# Substitutions in a minibinder against an HTH asnC-type domain-containing protein

The target is an HTH asnC-type domain-containing protein from Actinomycetes.

Target sequence: MENGRLANTELADLVGLSPSPCLRRVRQLESSGVITGYHAAADPTAIGRGFHVLLHVEMAAQDKGTIEAFEAAVTELDEVVHCLRLFGQPDYLLWVAVPDLQTYERFYMAELTGLPGVARTNSQFTMKTIKSTPGLPIPSP

Starting binder: GNLSDEEAERFLERARAIAREIVAEEGADPRKPYRYAREVLRRLGLDVRDPEYSYYAIVAAREVLEEAAR

Modelled complex:
């Protein structure tokens, strides 16, 4: 068996041939915008994001200015990896990812207590992450 | 809000001035207007949790950061 199955790009370069049909198809998906980019997945624990808290936020008021102030503040916090505004209760759900409980307490006191327009918070600590999907799966035919 | 139109305009003028001072000291990061707004409120001795002052301080900070990006 050749080593023989040289990568198609290496062989194409050597003999002046075009890339394989597979590579051509990937380039088509990129140019059309179906593929918008590529991301590496990292172990959350290894990057210091292994402790997850679901923070429930109730707002004191729902007027446009209060909402804009809160959302502007929250979007700047790197520890908040997702923030959702919800119908019903709570008003927001924040996914906070930090190394451990002590780090969460420091983050909470330094950043979360100062958020504008907040009436109440409730921290729901995660026990274990069972399933995590780094992107939306492509539906099966 | 609690502020009259005239009070809001006076606050915006003051907030812009302080935001310009902060930009001069630390540089402009146009991705983080709230960081500047929070410091504006702190320098004025205002509660950073107040949503009305925070809203106006964020407006002022965005304006100053846009002006710095030109």
């Amino acid at each position: 068996m050749e080593n023989g199955r040289l990568a198609n790009t290496e062989l194409a370069d050597l003999v002046g041939l075009s890339p394989s049909p597979c590579l051509r198809r990937v380039r088509q998906l990129e140019s059309s915008g179906v593929i918008t980019g590529y991301h590496a997945a990292a172990d959350p624990t290894a990057i210091g994001r292994g402790f997850h808290v679901l923070l429930h936020v109730e707002m004191a008021a729902q007027d446009k200015g209060t909402i804009e102030a809160f959302e502007a503040a929250v979007t700047e916090l790197d520890e908040v990896v997702h923030c959702l505004r919800l119908f019903g209760q709570p008003d927001y759900l924040l996914w906070v990812a930090v190394p451990d409980l002590q780090t969460y307490e420091r983050f909470y006191m330094a950043e979360l207590t100062g958020l504008p327009g907040v009436a109440r918070t409730n921290s729901q600590f995660t026990m274990k992450t069972i399933k995590s999907t780094p992107g939306l799966p492509i539906p099966s035919p | 809000g609690n502020l009259s139109d005239e009070e809001a305009e006076r606050f915006l003028e003051r907030a812009r001035a302080i935001a310009r001072e902060i930009v001069a000291e630390e540089g402009a990061d146009p991705r983080k207007p709230y960081r500047y707004a929070r410091e504006v409120l702190r320098r004025l001795g205002l509660d950073v949790r107040d949503p009305e002052y925070s809203y106006y301080a964020i407006v002022a900070a965005r304006e100053v950061l846009e002006e710095a990006a030109r």

All structures and outcomes here are computed rather than measured, with a model scoring each interface.

## Variant 1: Lys32 to Leu, Arg38 to Leu, Arg49 to Lys, Ile58 to Met

Problem: In the starting binder, our first incumbent, Lys32 rests against target Glu76, Arg38 forms a salt bridge with target Glu111, Arg49 meets target Gly114 and Gly117, and Ile58 covers target Ala69 and Ala72. What happens when all four change?

Solution: Predicted binding is greatly reduced, and the binder cannot be placed reliably. Leucine cannot form a salt bridge, which may contribute, but no substitution is tested alone.

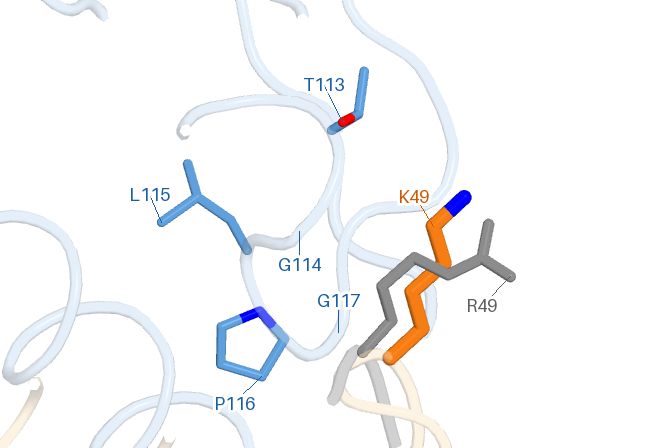
Arg49 to Lys, overlaid on the earlier pose near target Thr113 to Gly117, with the old side chain gray, the new orange and the target blue. Dashes in these pictures mark polar contacts in a single prediction; the discussion ignores those that don't recur across predictions.

## Variant 2: Arg35 to Pro, Val48 to Pro, Pro51 to Val, Ile58 to Val

Problem: The backbone of binder Arg35 hydrogen-bonds to target Glu76. Val48 grazes target Gly114 and Pro116, Pro51 lies against target Thr66 and Gly117, and Ile58 covers the two target alanines. How do these prolines and valines fare?

Solution: The predicted loss is large, with no dependable pose. Proline lacks an amide hydrogen, so at position 35 it plausibly disrupts the bond to Glu76.

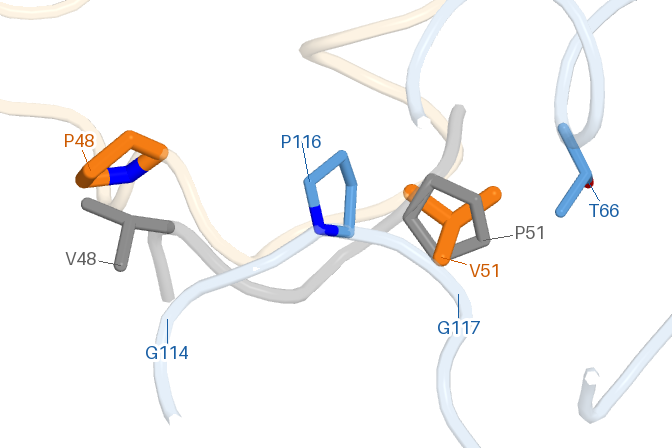
Pro51 to Val and Val48 to Pro, with target Thr66, Gly114, Pro116 and Gly117.

## Variant 3: Arg35 to Lys, Tyr55 to Val

Problem: Arg35, in binder helix 2, bonds to target Glu76, while Tyr55, in helix 3, lies over target Gly65 and Glu68. Can lysine and valine stand in?

Solution: The variant is inferior by the score. Lys35 keeps the backbone bond, while Val55 touches target Gly65 and Ala69 but misses Glu68. Losing the broad aromatic ring is the likelier cause.

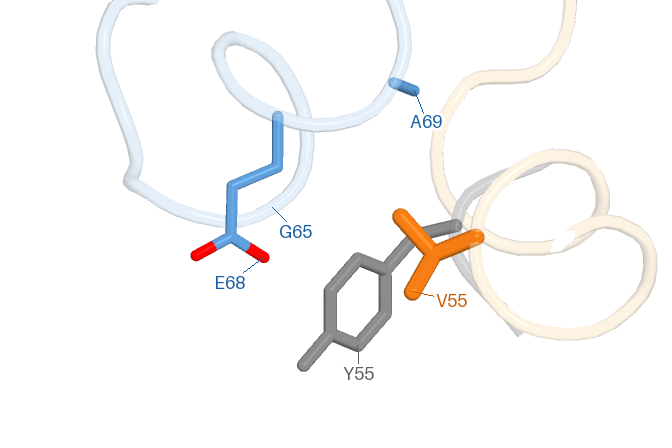
Tyr55 to Val, with target Gly65, Glu68 and Ala69.

## Variant 4: Arg38 to Gly, Ser54 to Gln

Problem: Binder Arg38 pairs with target Glu111, and Ser54 sits against target Pro116. What if one shrinks and the other grows?

Solution: Predicted binding falls sharply, leaving the complex uncertain. Glycine removes the charge and may loosen helix 2, while glutamine may crowd Pro116.

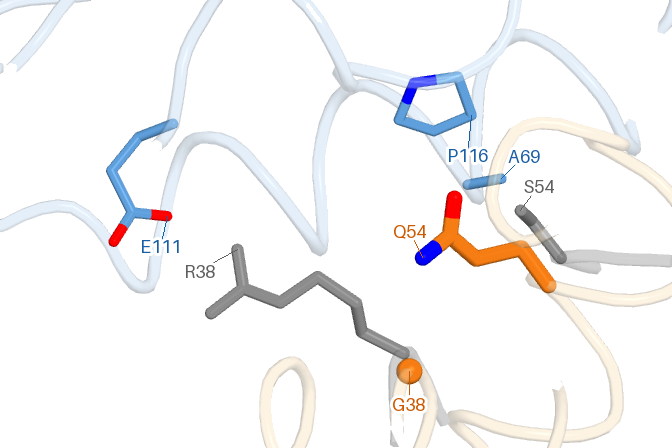
Ser54 to Gln and Arg38 to Gly, with target Ala69, Glu111 and Pro116.

## Variant 5: Arg49 to Leu, Tyr55 to Asn

Problem: Arg49, in a binder loop, leans on target Gly114 and shares a backbone hydrogen bond with target Gly117. Tyr55 covers target Gly65 and Glu68. Do leucine and asparagine suit these sites?

Solution: A large predicted loss follows, without a trustworthy pose. Both replacements are shorter and may cover less of the target.

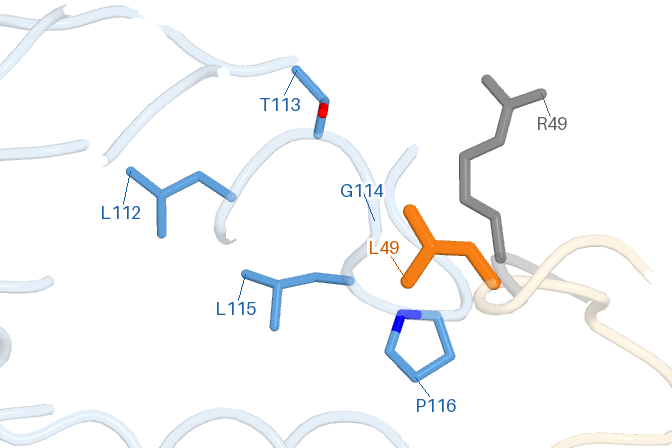
Arg49 to Leu, overlaid on the earlier pose near target Leu112 to Pro116.

## Variant 6: Pro33 to Ser, Arg62 to Lys

Problem: Binder Pro33 only brushes target Glu76, as Arg62 does target Ala72. Do such marginal positions matter?

Solution: The variant is far inferior by the score. Ser33 gains hydrogen bonds to target Glu76, which Lys62 now grazes, but binder Lys32 loses its packing there. Proline's rigidity early in helix 2 may be worth more than the added bonds.

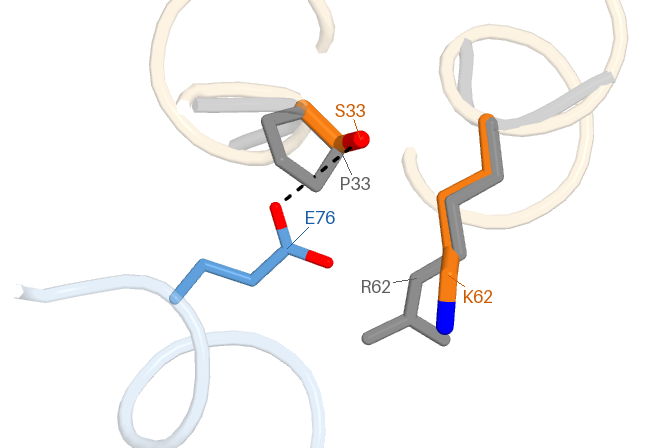
Pro33 to Ser and Arg62 to Lys near target Glu76, with the old binder overlaid on the new pose.

## Variant 7: Arg35 to Asn, Arg38 to Lys, Pro51 to Thr, Tyr55 to Ser

Problem: These binder arginines engage target Glu76 and Glu111, while Pro51 and Tyr55 cover target Gly65, Thr66, Glu68 and Gly117. What do four polar replacements bring?

Solution: They bring a large predicted loss and no convincing placement. Lysine preserves a charge, but threonine and serine probably give up packing that the rings supply.

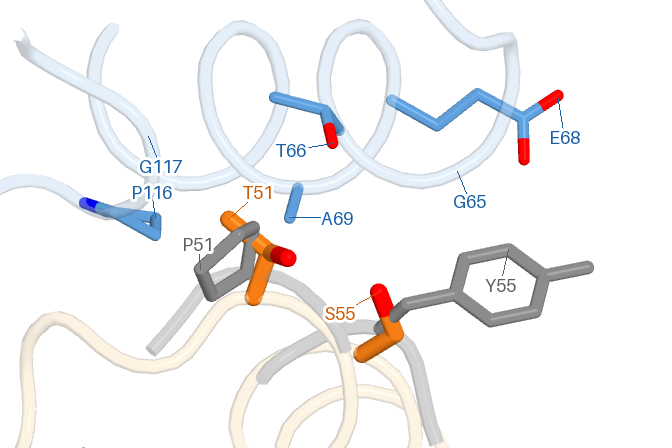
Pro51 to Thr and Tyr55 to Ser, with target residues including Gly65, Thr66, Glu68 and Gly117.

## Variant 8: Leu46 to Ile, Val48 to Pro

Problem: In the binder loop, Leu46 has no lasting target contact, and Val48 skims target Gly114 and Pro116. What follows from changing both?

Solution: Predicted binding is improved, and this variant becomes the incumbent. Ile46 stays off the interface, Pro48 adds a faint touch on target Leu115, and binder Tyr34 loses its hydrogen bond to the target Gly114 backbone. These contacts do not explain the gain, though altered loop shape might.

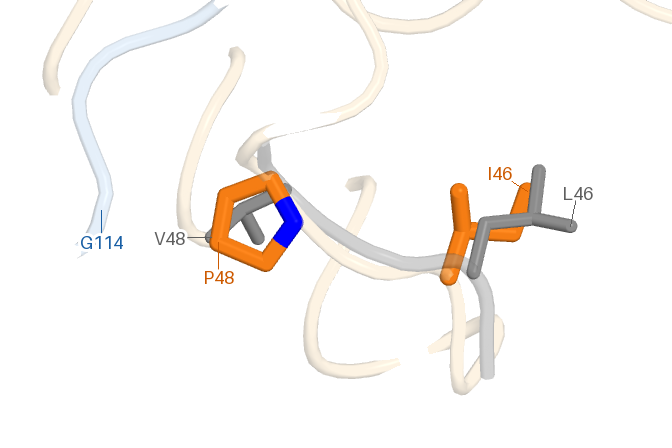
Val48 to Pro and Leu46 to Ile, with target Gly114.

## Variant 9: Arg49 to Met, Asp50 to Met

Problem: Binder Arg49 now lies along target Thr113 and Gly114 while bonding to target Gly117, and Asp50 grazes target Pro116. Will two methionines serve?

Solution: Predicted binding is greatly reduced, and the pose is unresolved. Methionine can make the same backbone bond, so the cost may lie in side-chain packing or loop conformation.

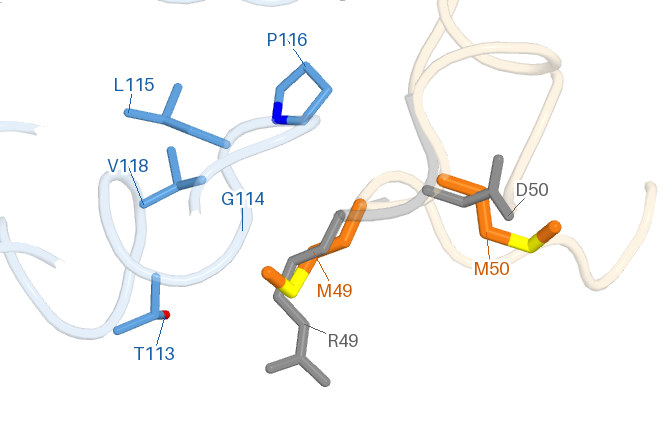
Arg49 to Met and Asp50 to Met, with target Thr113 to Pro116 and Val118.

## Variant 10: Arg31 to Gln, Arg35 to Lys, Pro48 to Val, Asp50 to Glu

Problem: Binder Arg31 brushes target Glu76, Arg35 bonds to it, and Pro48 and Asp50 skim the target loop around Pro116. What is the combined effect?

Solution: Predicted binding is essentially unchanged, so the incumbent stays. Contacts hold, apart from the faint one with target Leu115. Tolerance of Lys35 points again to Val55 in variant 3, and tolerance of Val48 cautions against crediting proline alone in variant 8.

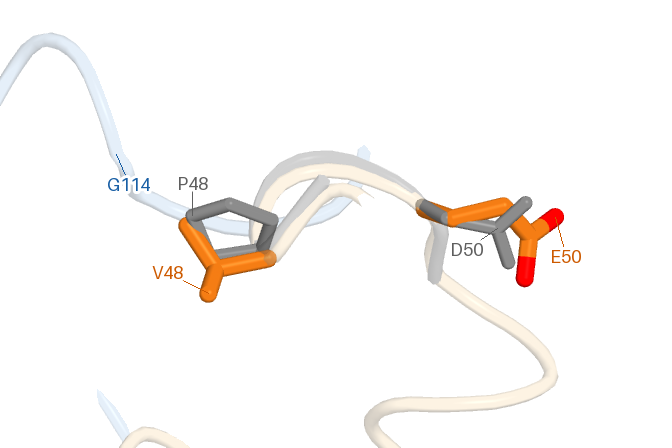
Pro48 to Val and Asp50 to Glu, with target Gly114.

## Variant 11: Pro33 to Ala, Tyr55 to Trp

Problem: Binder Pro33 grazes target Glu76, and Tyr55 covers target Gly65 and Glu68. How do alanine and a larger ring compare?

Solution: They are far inferior by the score. Trp55 trades target Gly65 for Ala69. Ala33 gains a backbone bond to target Glu76 and binder Tyr34 regains its bond to target Gly114, but binder Lys32, Arg49 and Ile58 lose packing on target Glu76, Thr113 and Ala69, respectively. Again, added hydrogen bonds seem not to repay lost packing.

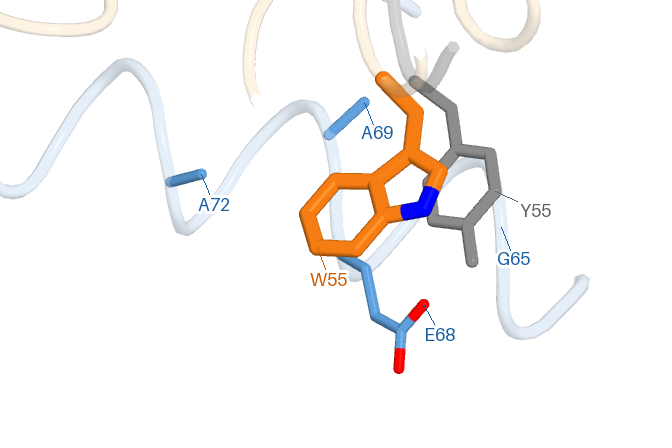
Tyr55 to Trp, with target Gly65, Glu68, Ala69 and Ala72.

## Variant 12: Asp50 to Phe, Arg62 to Lys

Problem: Binder Asp50 and Arg62 lightly touch target Pro116 and Ala72, respectively. What do phenylalanine and lysine do here?

Solution: The predicted loss is large, and neither new residue keeps steady target contact. Such faint contacts hardly explain it. Aspartate may stabilize the start of binder helix 3, a role that glutamate could partly fill and phenylalanine could not.

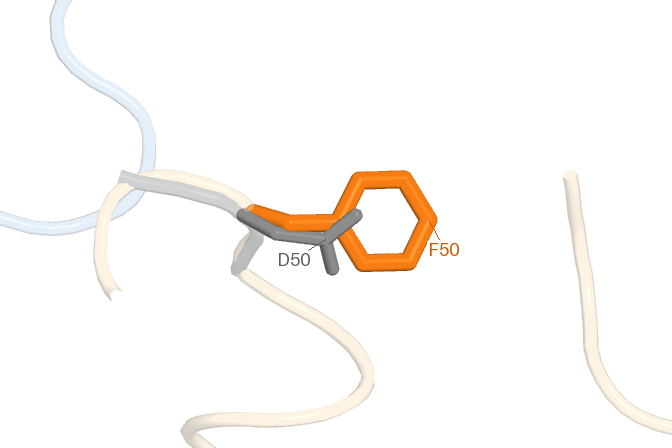
Asp50 to Phe, with no target residue near enough to draw.

## Variant 13: Pro33 to Leu, Asp50 to Asn, Pro51 to Leu, Ile58 to Phe

Problem: Binder Pro33 and Asp50 skim the target, Pro51 fits against target Thr66 and Gly117, and Ile58 against target Ala69 and Ala72. What does more hydrophobic bulk do?

Solution: Predicted binding drops steeply, and no reliable complex emerges. Larger side chains may hold the surfaces apart, and removing two prolines may loosen the binder.

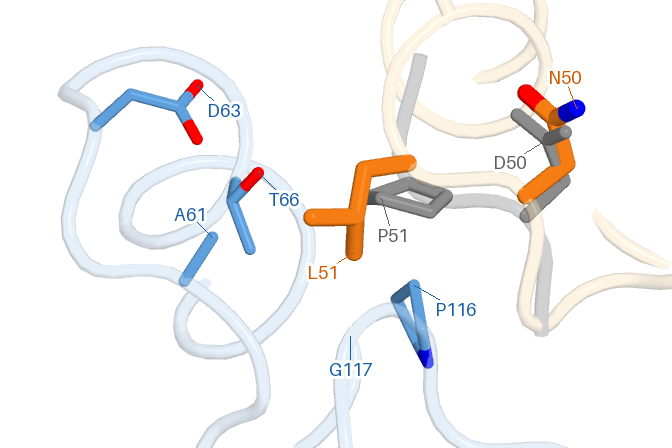
Pro51 to Leu and Asp50 to Asn, overlaid on the earlier pose near target residues including Thr66, Pro116 and Gly117.

## Variant 14: Tyr34 to Thr, Arg38 to Met, Asp50 to Arg, Tyr55 to Lys

Problem: Binder Tyr34 nestles among target Ala73, Glu76 and Pro116, and Arg38 bonds to target Glu111 and the Ala110 backbone. Asp50 grazes target Pro116, and Tyr55 covers target Gly65 and Glu68. Can different chemistry work?

Solution: The variant is far inferior by the score, with its placement uncertain. Removing two aromatic rings and a salt bridge probably strips away much of the interface.

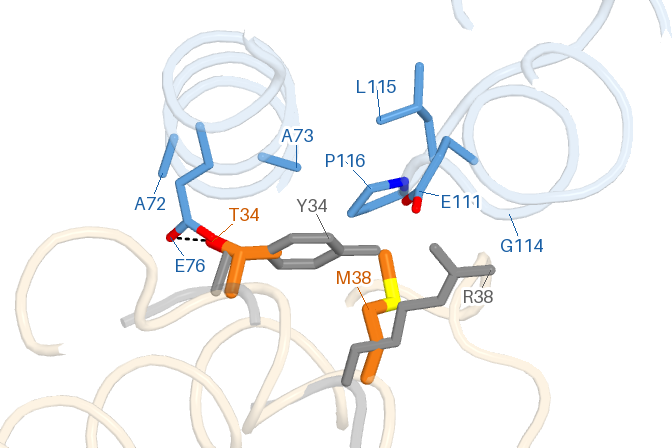
Tyr34 to Thr and Arg38 to Met, with target residues including Ala73, Glu76, Glu111 and Pro116.

## Variant 15: Pro33 to Arg, Ile58 to Met

Problem: Binder Pro33 brushes the acidic target Glu76, and Ile58 covers target Ala69 and Ala72. How do a positive charge and a flexible chain fare?

Solution: Predicted binding is much reduced, with no credible pose. Both substitutions add flexibility, which may be costly, but their effects cannot be separated.

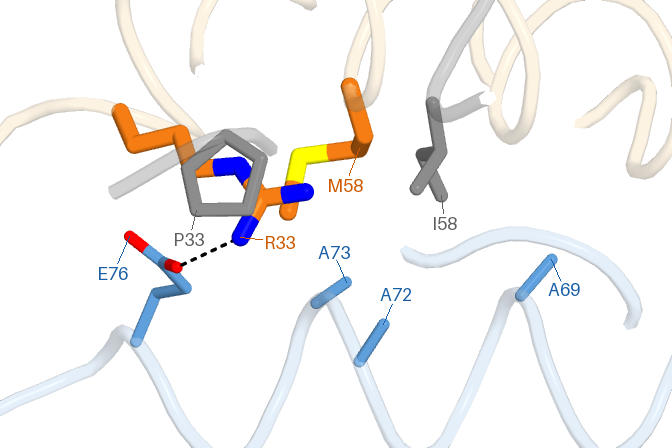
Ile58 to Met and Pro33 to Arg, with target Ala69, Ala72, Ala73 and Glu76.

## Variant 16: Lys32 to His, Pro48 to Tyr

Problem: Binder Lys32 rests on target Glu76, and Pro48 skims target Gly114 to Pro116. What happens with aromatic rings at both?

Solution: A large predicted loss results. His32 still meets target Glu76 and Tyr48 presses on target Gly114, but binder Arg49 loses target Thr113. Tyrosine may displace the loop, and mostly neutral histidine should attract glutamate less than lysine does.

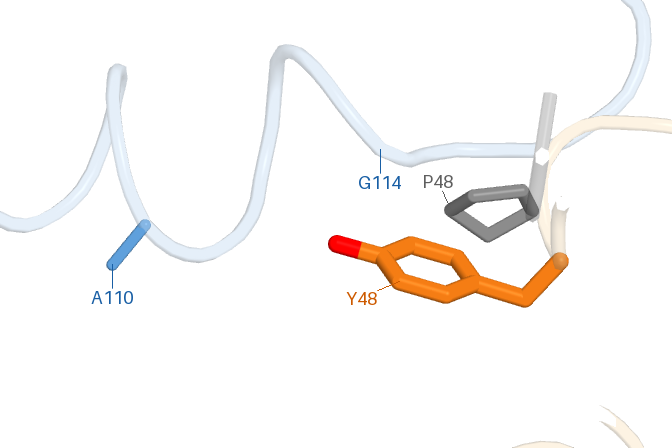
Pro48 to Tyr, with target Ala110 and Gly114.

## Variant 17: Tyr34 to Phe, Tyr55 to His

Problem: Binder Tyr34 contacts target Ala73, Glu76 and Pro116, and Tyr55 contacts target Gly65 and Glu68. Are other rings equivalent?

Solution: Predicted binding is reduced. Phe34 keeps the packing and the backbone bond to target Glu76, whereas His55 retains only target Gly65. The smaller ring at 55 is therefore the likelier cause.

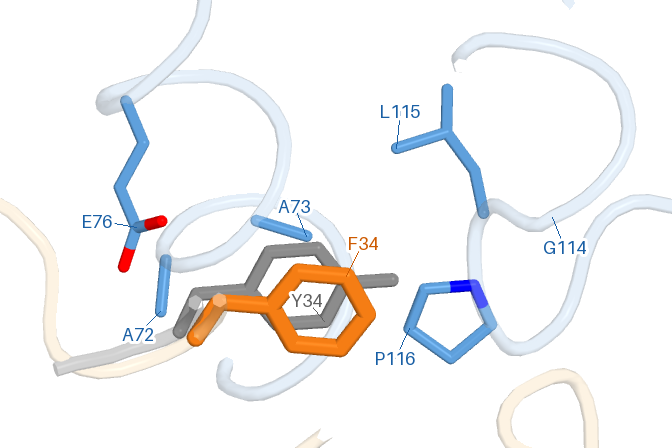
Tyr34 to Phe, with target residues including Ala73, Glu76 and Pro116.

## Variant 18: Glu26 to Arg, Arg31 to Gly, Ala37 to Gly, Ala69 to Leu

Problem: The binder's Glu26, Ala37 and Ala69, one in each helix, make no lasting target contact, and loop residue Arg31 only grazes target Glu76. Does changing them matter?

Solution: There is a predicted gain, and this variant becomes the incumbent. The substituted positions add no contacts, but binder Arg35 gains a salt bridge with target Glu111. A subtle repositioning of helix 2 could be responsible, though no single substitution can take the credit.

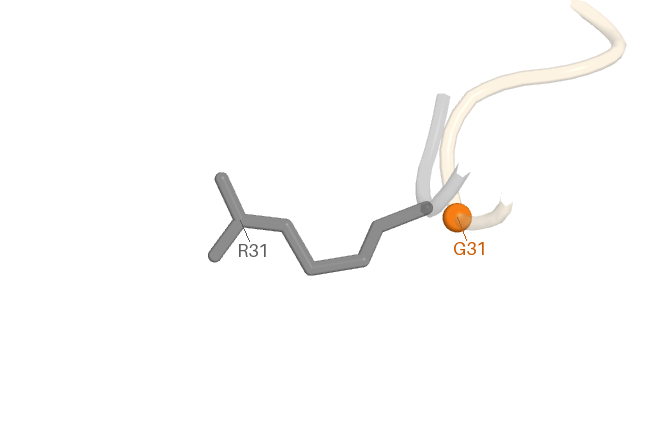
Arg31 to Gly, with no target residue near enough to draw.

## The resulting design and what this target wants

Variant 18 is the best overall, far superior to the start by the score. It carries Leu46 to Ile and Val48 to Pro, plus Glu26 to Arg, Arg31 to Gly, Ala37 to Gly and Ala69 to Leu.

Final binder: GNLSDEEAERFLERARAIAREIVAERGADPGKPYRYGREVLRRLGIDPRDPEYSYYAIVAAREVLEEALR

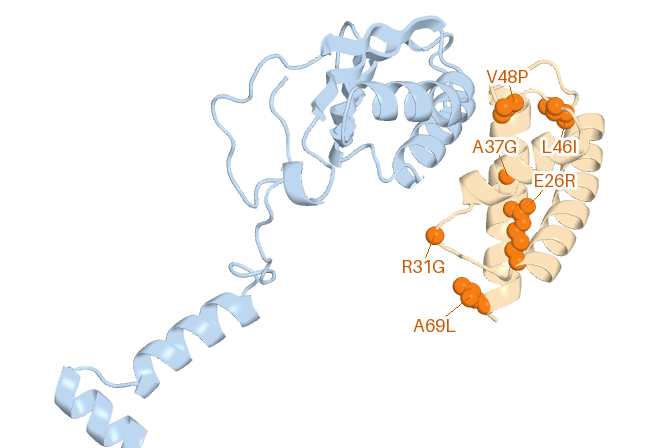
The final complex, with the target pale blue, the binder pale orange and side chains that differ from the start as orange spheres.

The predictions favor positive side chains facing the target's glutamates: binder Lys32 against Glu76, and binder Arg35 and Arg38 paired with Glu111. They also favor backbone hydrogen bonds from binder positions 34 and 35 to target Glu76, with an aromatic ring at 34 over target Ala72 and Ala73.

The target's small residues appear to call for a close fit. On the binder, that means a tyrosine-sized ring at 55 over target Gly65 and Glu68, branched Ile58 on target Ala69 and Ala72, compact Pro51 against target Thr66 and Gly117, and small Ser54 beside target Pro116. Long Arg49 lies along target Thr113 and Gly114 and bonds through its backbone to target Gly117.

Because substitutions always come in groups, each preference is an inference. The predictions disfavor variants that resize Tyr55, replace Pro33 or Arg38, put bulky hydrophobic residues at binder positions 48 or 50, or trade packing for hydrogen bonds. Both predicted gains come from keeping the main contact residues and changing positions around them.